# Nanobody variants against a bacterial YCII-related protein

The target is a bacterial YCII-related domain-containing protein.

Target sequence: MTTYILTYLGGNQPSDPEEAQKHFEEYRTWLTSLGDAIISPANPLKDTTVISPDGTVTPGSTSEMSGFTIIEANSQQAVIEMAKSCPFLKIGGTLEVSELMQMNTKTKEH

Starting nanobody, numbered sequentially along the chain: ELQLVESGGGLVQAGGSLTVSCAASGFTSGIFMMGWSRQAPGKERELVAAISFNGITAYADTVKGRFTISRDNAKNTLYLQMNSLKPEDTAMYYCAAQTLTLKGRKIVGYEYWGQGTQVTVSG

Predicted complex (target, then binder):
């Protein structure tokens, strides 16, 4: 079992609250369908702030990332198949699937 | 257990303004979306405004431009500012919240409703 991050990028604003409600219900149903694969289901982001290389701070997002889901699966292909059915795609959103690698880093203090 | 309590309803003249509030208490973590619905006598409940956890709003065409939904996360309070009120806005206004949480490794979602606050627009 390997851990993957599924990130939510972009997506269209709903045209009315009934569409928003329908999308939310579809998204909840999709998350539920992933069952035991879900490690962390919906990690929504707010108040994203950009720090540029020169240290300039501006509100917003360069990636348009709105959240992420952490998934445990036997392969990246399995996660890709899960992602293909995500309702976020139906609202024009883009999904990225990456493996989360655990890196042991020893820091020496003096 | 999440509880929702509306307040601020009342009688107003057509063309007037009113703000209704919804205080959320109890288990407020996991709130994914909140909204306002209204129900006039003999009519079906209508979802008029929604706000997502990250502040994205949506409005029914019947209230767009006149109503503003907002949320104060520090106070766990949802607001609906209603301007340019019309007699057809007369209804019981209900606050709702939808949650998404883990129970073990299973996703569980619930929908919670308040008791409602009456808004009556005369004239």
């Amino acid at each position: 079992m390997t851990t993957y991050i599924l990130t939510y990028l972009g997506g269209n604003q709903p045209s009315d609250p009934e569409e928003a409600q329908k999308h939310f219900e579809e998204y909840r149903t999709w998350l539920t369908s992933l069952g035991d694969a879900i490690i962390s289901p919906a990690n929504p982001l707010k108040d994203t702030t950009v720090i540029s290389p020169d240290g300039t701070v501006t509100p917003g997002s360069t990636s348009e990332m709105s959240g992420f889901t952490i998934i445990e699966a036997n392969s990246q292909q399995a996660v890709i198949e899960m992602a293909k059915s995500c309702p976020f795609l139906k609202i024009g959103g883009t999904l990225e699937v990456s493996e989360l690698m655990q890196m042991n880093t020893k820091t020496k203090e003096h | 257990e999440l509880q929702l309590v509306e307040s601020g309803g009342g009688l107003v003249q057509a063309g007037g303004s009113l703000t209704v509030s919804c205080a959320a208490s109890g288990f407020t973590s996991g709130i994914f979306m909140m909204g306002w619905s209204r129900q006039a006598p003999g009519k079906e409940r209508e979802l008029v405004a929604a706000i997502s956890f990250n502040g994205i709003t949506a409005y029914a065409d019947t209230v767009k431009g006149r109503f503003t939904i907002s949320r104060d996360n520090a106070k766990n309070t949802l607001y609906l500012q209603m301007n340019s009120l019309k007699p057809e806005d007369t209804a019981m206004y209900y606050c709702a919240a939808q949650t998404l949480t883990l129970k073990g490794r299973k996703i569980v979602g619930y929908e919670y409703w308040g008791q409602g606050t009456q808004v009556t627009v005369s004239g």

All structures and binding changes here are computed predictions, with nothing measured at the bench.

## CDR3 and its CDR1 neighbours

The first step, Gly109→Gln in CDR3, is predicted to weaken binding. Glycine only grazes target Arg28, and with glutamine the nanobody cannot be placed reliably. A long side chain may lack room here. The starting design remains the template, the best so far, on which each step builds.

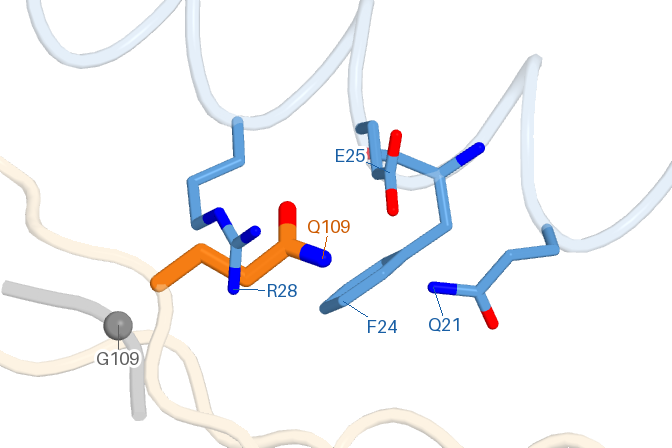
Gly109→Gln overlaid on the template pose near target Phe24 and Arg28, with the old residue gray, the new orange and the target's residues blue. Dashes in these pictures mark polar contacts in a single prediction; some don't hold up in repeat predictions, and the text doesn't count them.

Ile56→Leu + Arg105→Thr is predicted to be tolerated, with no gain, so the template stays. In CDR2, leucine rests against target Gln13 as isoleucine does. In CDR3, threonine gives up a salt bridge to target Glu72 but still hydrogen-bonds to target Asp36, suggesting that the bridge is dispensable.

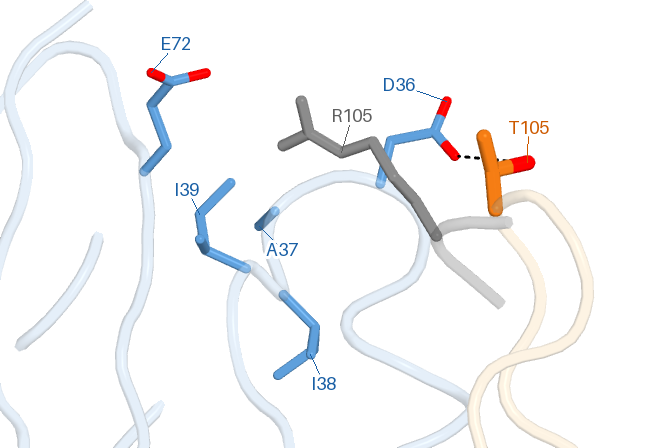
Arg105→Thr near target Asp36 and Glu72.

With Phe32→Tyr + Leu100→Tyr, the design is predicted to bind worse. CDR1's Phe32 lies against target Phe24 and Tyr27, and CDR3's Leu100 against target Arg28 and Leu31. The variant has no dependable pose. Added bulk and hydroxyls may suit this largely nonpolar patch poorly, though either edit could be responsible.

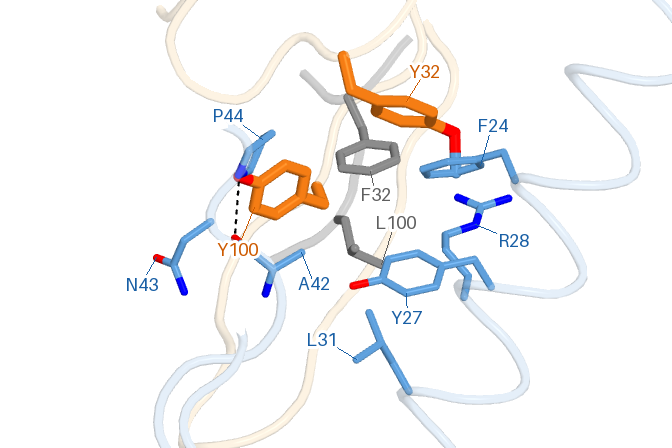
Phe32→Tyr and Leu100→Tyr near target Phe24, Tyr27, Arg28 and Leu31.

Tyr110→Asp in CDR3 is predicted to improve binding and enters the template. Neither residue touches the target consistently. Elsewhere, framework Leu47 gains target Gln21 and binder Met33 loses target Ala20, but these shifts do not clearly explain the result.

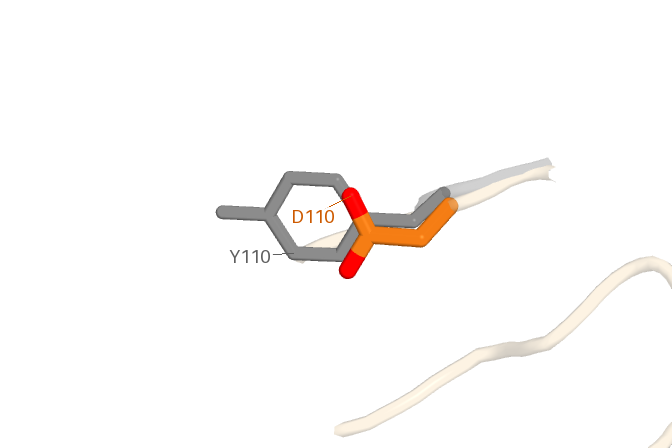
Tyr110→Asp, with no target residue close enough to draw.

Met33→Leu + Leu100→Ile is expected to enhance affinity, and both edits are kept. In CDR1, Leu33 retains methionine's contact with target Gln21 but not with Phe24. Leu100 touches target Phe24 and Arg28 in the outgoing template, whereas isoleucine also reaches Tyr27 and Leu31. Its branched shape may fit this helix face better, although the pairing prevents assigning credit.

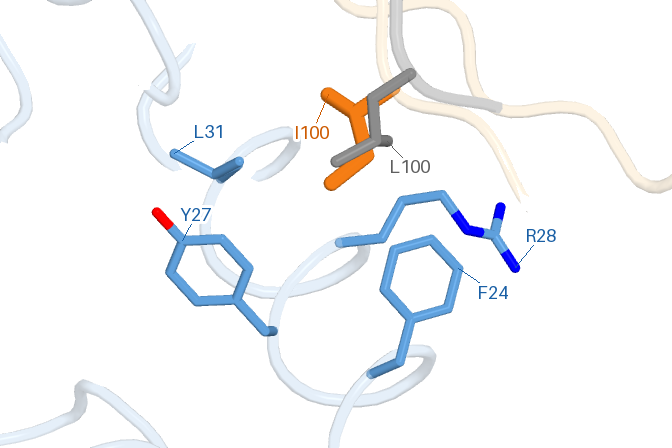
Leu100→Ile beside target Phe24, Tyr27, Arg28 and Leu31.

## CDR2 around target Pro17 and Pro44

Ala50→Leu is predicted to impair binding. Alanine just brushes target Pro17, while leucine presses against Pro17, Ala20 and Gln21. Binder Leu33 meanwhile switches from target Gln21 to Phe24. The extra contact may therefore reflect crowding that disturbs neighbouring side chains.

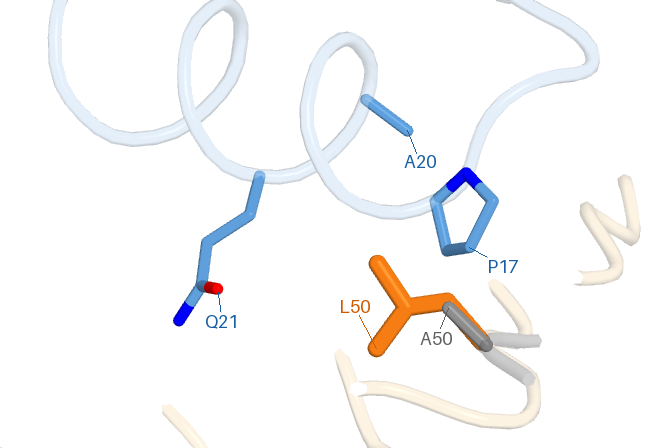
Ala50→Leu beside target Pro17, Ala20 and Gln21.

Ala50→Tyr + Gln98→Phe is expected to reduce affinity. Tyr50 leans on target Pro17, and Phe98 in CDR3 meets target Phe24, as glutamine already does. Neither ring finds a new partner, and binder Leu33 again loses target Gln21. This fits crowding at position 50 without ruling out a cost from Phe98.

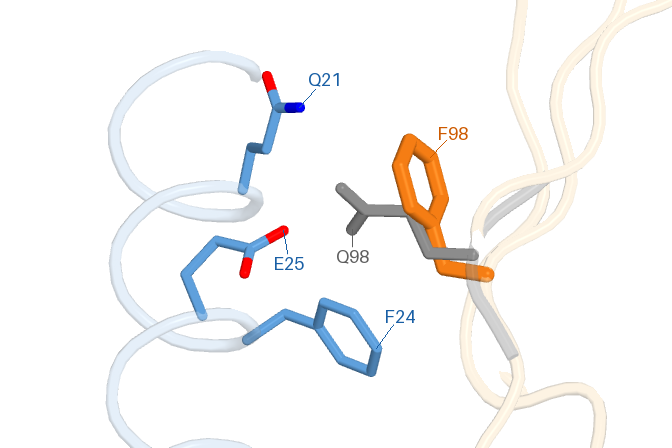
Gln98→Phe near target Gln21, Phe24 and Glu25.

Phe53→Tyr + Arg105→Lys leaves predicted binding about the same and is not adopted. Tyr53 keeps the ring's contacts with target Pro44 and Leu45 and adds a hydrogen bond to the backbone of target Ser66. Lys105 loses arginine's bond to the backbone of target Asp36. These changes may cancel, or both may matter little.

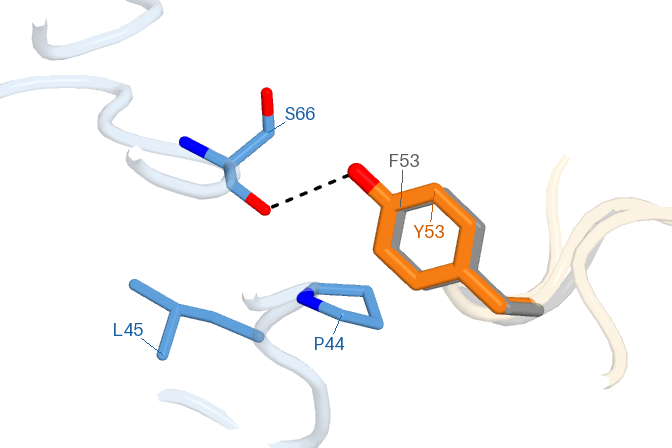
Phe53→Tyr beside target Pro44, Leu45 and Ser66.

The step Leu33→Ile + Tyr59→Leu is predicted to be damaging. Binder residue 33 trades target Gln21 for Phe24, while residue 59 keeps its backbone hydrogen bond with target Ser15. Either the altered branching or the lost ring could carry the cost.

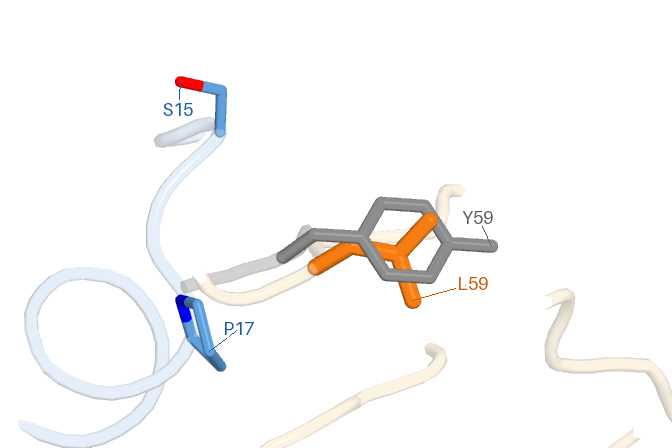
Tyr59→Leu near target Ser15 and Pro17.

Tyr59→Phe alone is predicted to weaken binding. Only a hydroxyl is removed, and the backbone bond to target Ser15 survives, so the contacts offer no explanation. The hydroxyl might support the nanobody's own local structure.

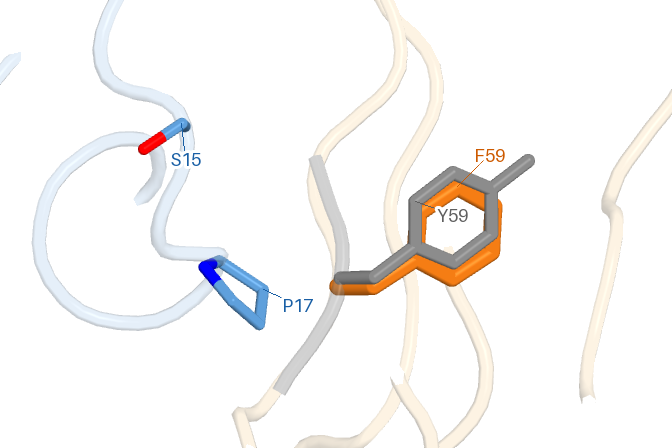
Tyr59→Phe near target Ser15 and Pro17.

## The target helix and the loop before it

Ile100→Glu is expected to reduce affinity sharply. Isoleucine nestles among target Phe24, Tyr27, Arg28 and Leu31, whereas glutamate yields no trustworthy complex. Burying a carboxylate among nonpolar groups probably costs more than pairing with the arginine could repay.

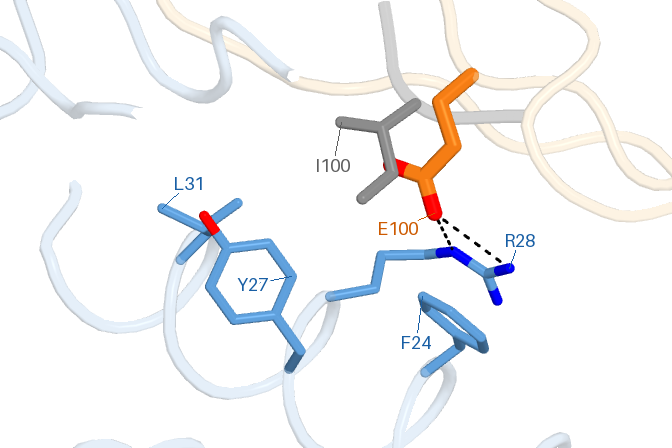
Ile100→Glu with target Phe24, Tyr27, Arg28 and Leu31.

The Ala58→Arg + Ile107→Phe variant is predicted to bind far worse. CDR2's Ala58 fits against target Ser15, Asp16 and Pro17, and CDR3's Ile107 against target Thr32 and Pro41. With both enlarged, the binder's placement becomes uncertain, perhaps because one or both sites are overfilled.

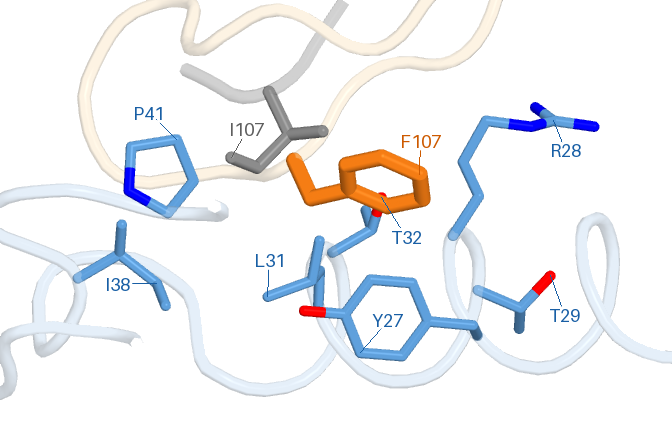
Ile107→Phe overlaid on the template pose near target Leu31, Thr32, Ile38 and Pro41.

Ala50→Lys + Thr99→Asp is predicted to be severely damaging. The original contacts are light: Ala50 with target Pro17, and CDR3's Thr99 with target Phe24 and Arg28. Asp99 forms a salt bridge to that arginine, but the nanobody docks differently and Lys50 has no steady partner. An attractive charge pair says little when the whole interface rearranges.

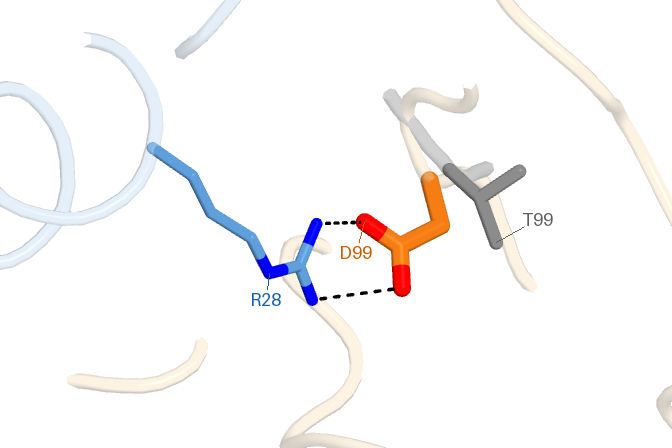
Thr99→Asp beside target Arg28, with the old binder overlaid on the new pose.

For Ala58→Gly + Arg105→Lys, predicted binding is much weaker. The template's Ala58 contacts target Ser15 to Pro17 and its Arg105 bonds to target Asp36, while the variant has no convincing arrangement. Since Lys105 appears in a tolerated pair above, suspicion falls on glycine, which removes a methyl group and loosens the backbone.

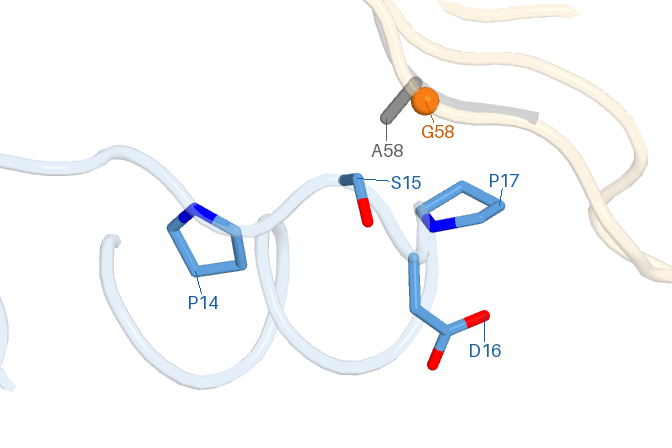
Ala58→Gly near target Pro14, Ser15, Asp16 and Pro17.

## Target Pro44, Arg28 and the flanking loops

Phe53→Ala is predicted to be advantageous and joins the template. Alanine keeps contact with target Pro44 and releases Leu45, while binder Arg105 regains its packing against target Asp36 and its salt bridge to Glu72. The ring seems unnecessary, and removing it may let the binder settle more comfortably.

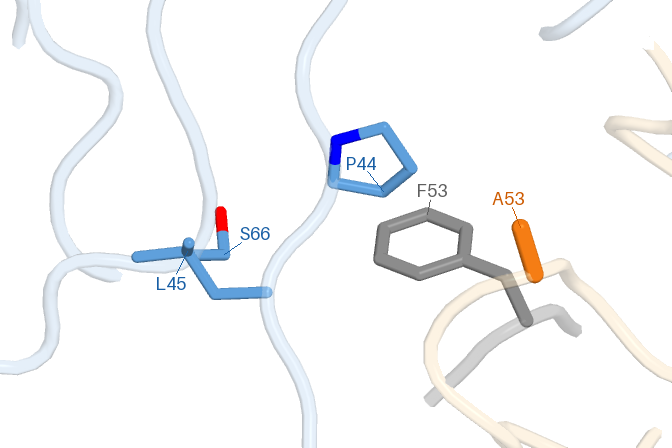
Phe53→Ala near target Pro44, Leu45 and Ser66.

Phe32→Leu + Gly109→Pro is predicted to strengthen binding, so both are carried forward. Binder Phe32 by now sits on target Ala42 and Pro44, whereas leucine meets target Tyr27 and Arg28. Proline rests against that same arginine, which glycine hardly reaches. Target Arg28 also gains contact with binder Gln98 and hydrogen bonds to the backbones of binder Thr99 and Asp110. Proline may stiffen CDR3 in a helpful shape, but neither edit is tested alone.

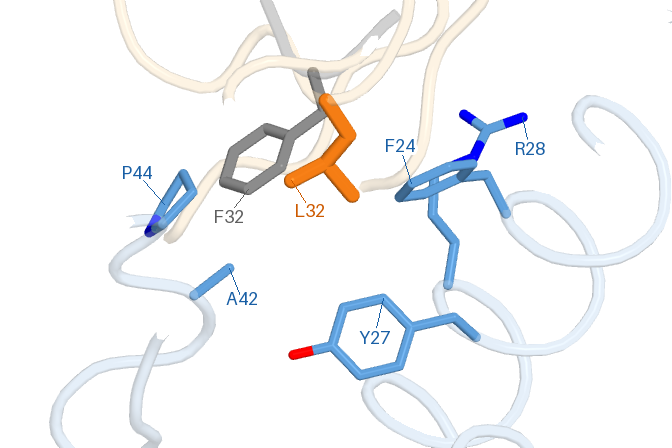
Phe32→Leu among target Tyr27, Arg28, Ala42 and Pro44.

Leu102→Trp in CDR3 is predicted to be neutral, and the template keeps leucine. Both side chains touch target Pro41, and tryptophan extends to target Ile38. There appears to be room here, but little reward for filling it.

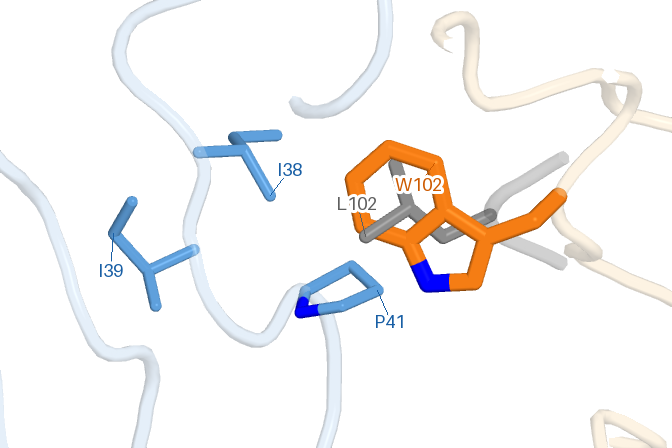
Leu102→Trp beside target Ile38, Ile39 and Pro41.

Leu32→Gln + Ile100→His is predicted to impair binding greatly. The two aliphatic residues together cover target Tyr27, Arg28 and Leu31, and their polar replacements leave the docking unresolved. As with Glu100, a loss of nonpolar packing is the likely cause.

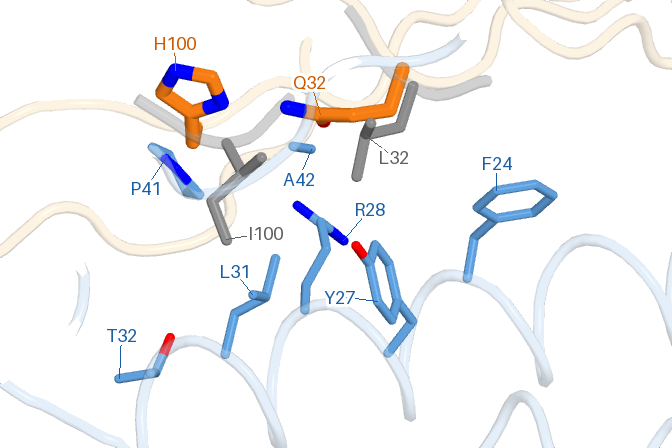
Leu32→Gln and Ile100→His overlaid on the template pose near target Tyr27, Arg28 and Leu31.

With Ala58→Tyr + Asp110→Asn, the nanobody is predicted to bind worse. Asn110 preserves the backbone bond to target Arg28. Tyr58 keeps target Pro17, exchanges Ser15 and Asp16 for Pro14 and Ala20, and hydrogen-bonds to target Gln13. However, binder Tyr59 and Asn54 lose their bonds to the backbones of target Ser15 and Ser66, respectively, suggesting that the ring displaces CDR2.

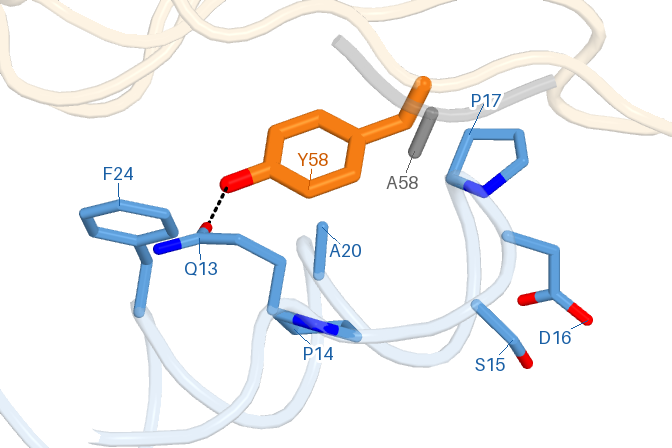
Ala58→Tyr near target Gln13, Pro14, Ser15, Pro17 and Ala20.

## The whole interface

The best design carries Phe32→Leu + Met33→Leu + Phe53→Ala + Leu100→Ile + Gly109→Pro + Tyr110→Asp. It is predicted to bind far better than the start, with a confidently modelled interface.

Final sequence: ELQLVESGGGLVQAGGSLTVSCAASGFTSGILLMGWSRQAPGKERELVAAISANGITAYADTVKGRFTISRDNAKNTLYLQMNSLKPEDTAMYYCAAQTITLKGRKIVPDEYWGQGTQVTVSG

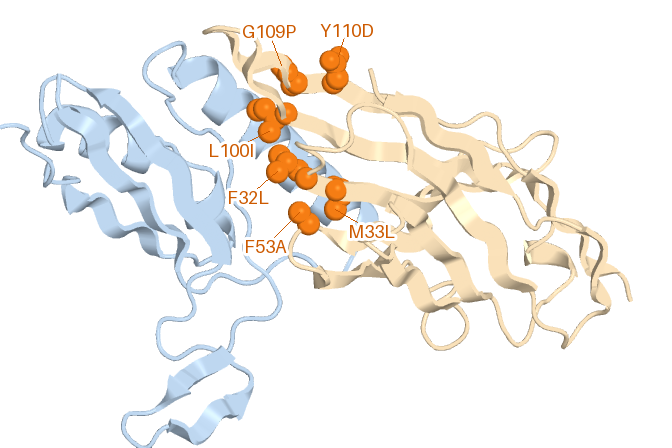
The final complex, with the target pale blue, the binder pale orange and side chains that differ from the start as orange spheres.

The predictions favor medium-sized aliphatic side chains along the target helix from Gln21 to Thr32, supplied by binder Leu32, Leu33, Ile100 and Ile107. Position 100 looks especially demanding, since every variant with a charged or aromatic residue there fares worse. In the best model, target Arg28 is held by packing, including against binder Pro109, and by hydrogen bonds to the CDR3 backbone. Aspartate is preferred to tyrosine at binder position 110, for unclear reasons.

Near target Ser15 to Pro17, the predictions favor alanine at binder positions 50 and 58 and tyrosine at 59. Alanine also suits position 53, facing target Pro44. Binder positions 56, 102 and 105 appear more forgiving. The edits to avoid are those that add bulk at 50 or 58, put glycine at 58 or glutamine at 109, or bring polar groups into the helix patch, bearing in mind that several of these warnings rest on paired edits.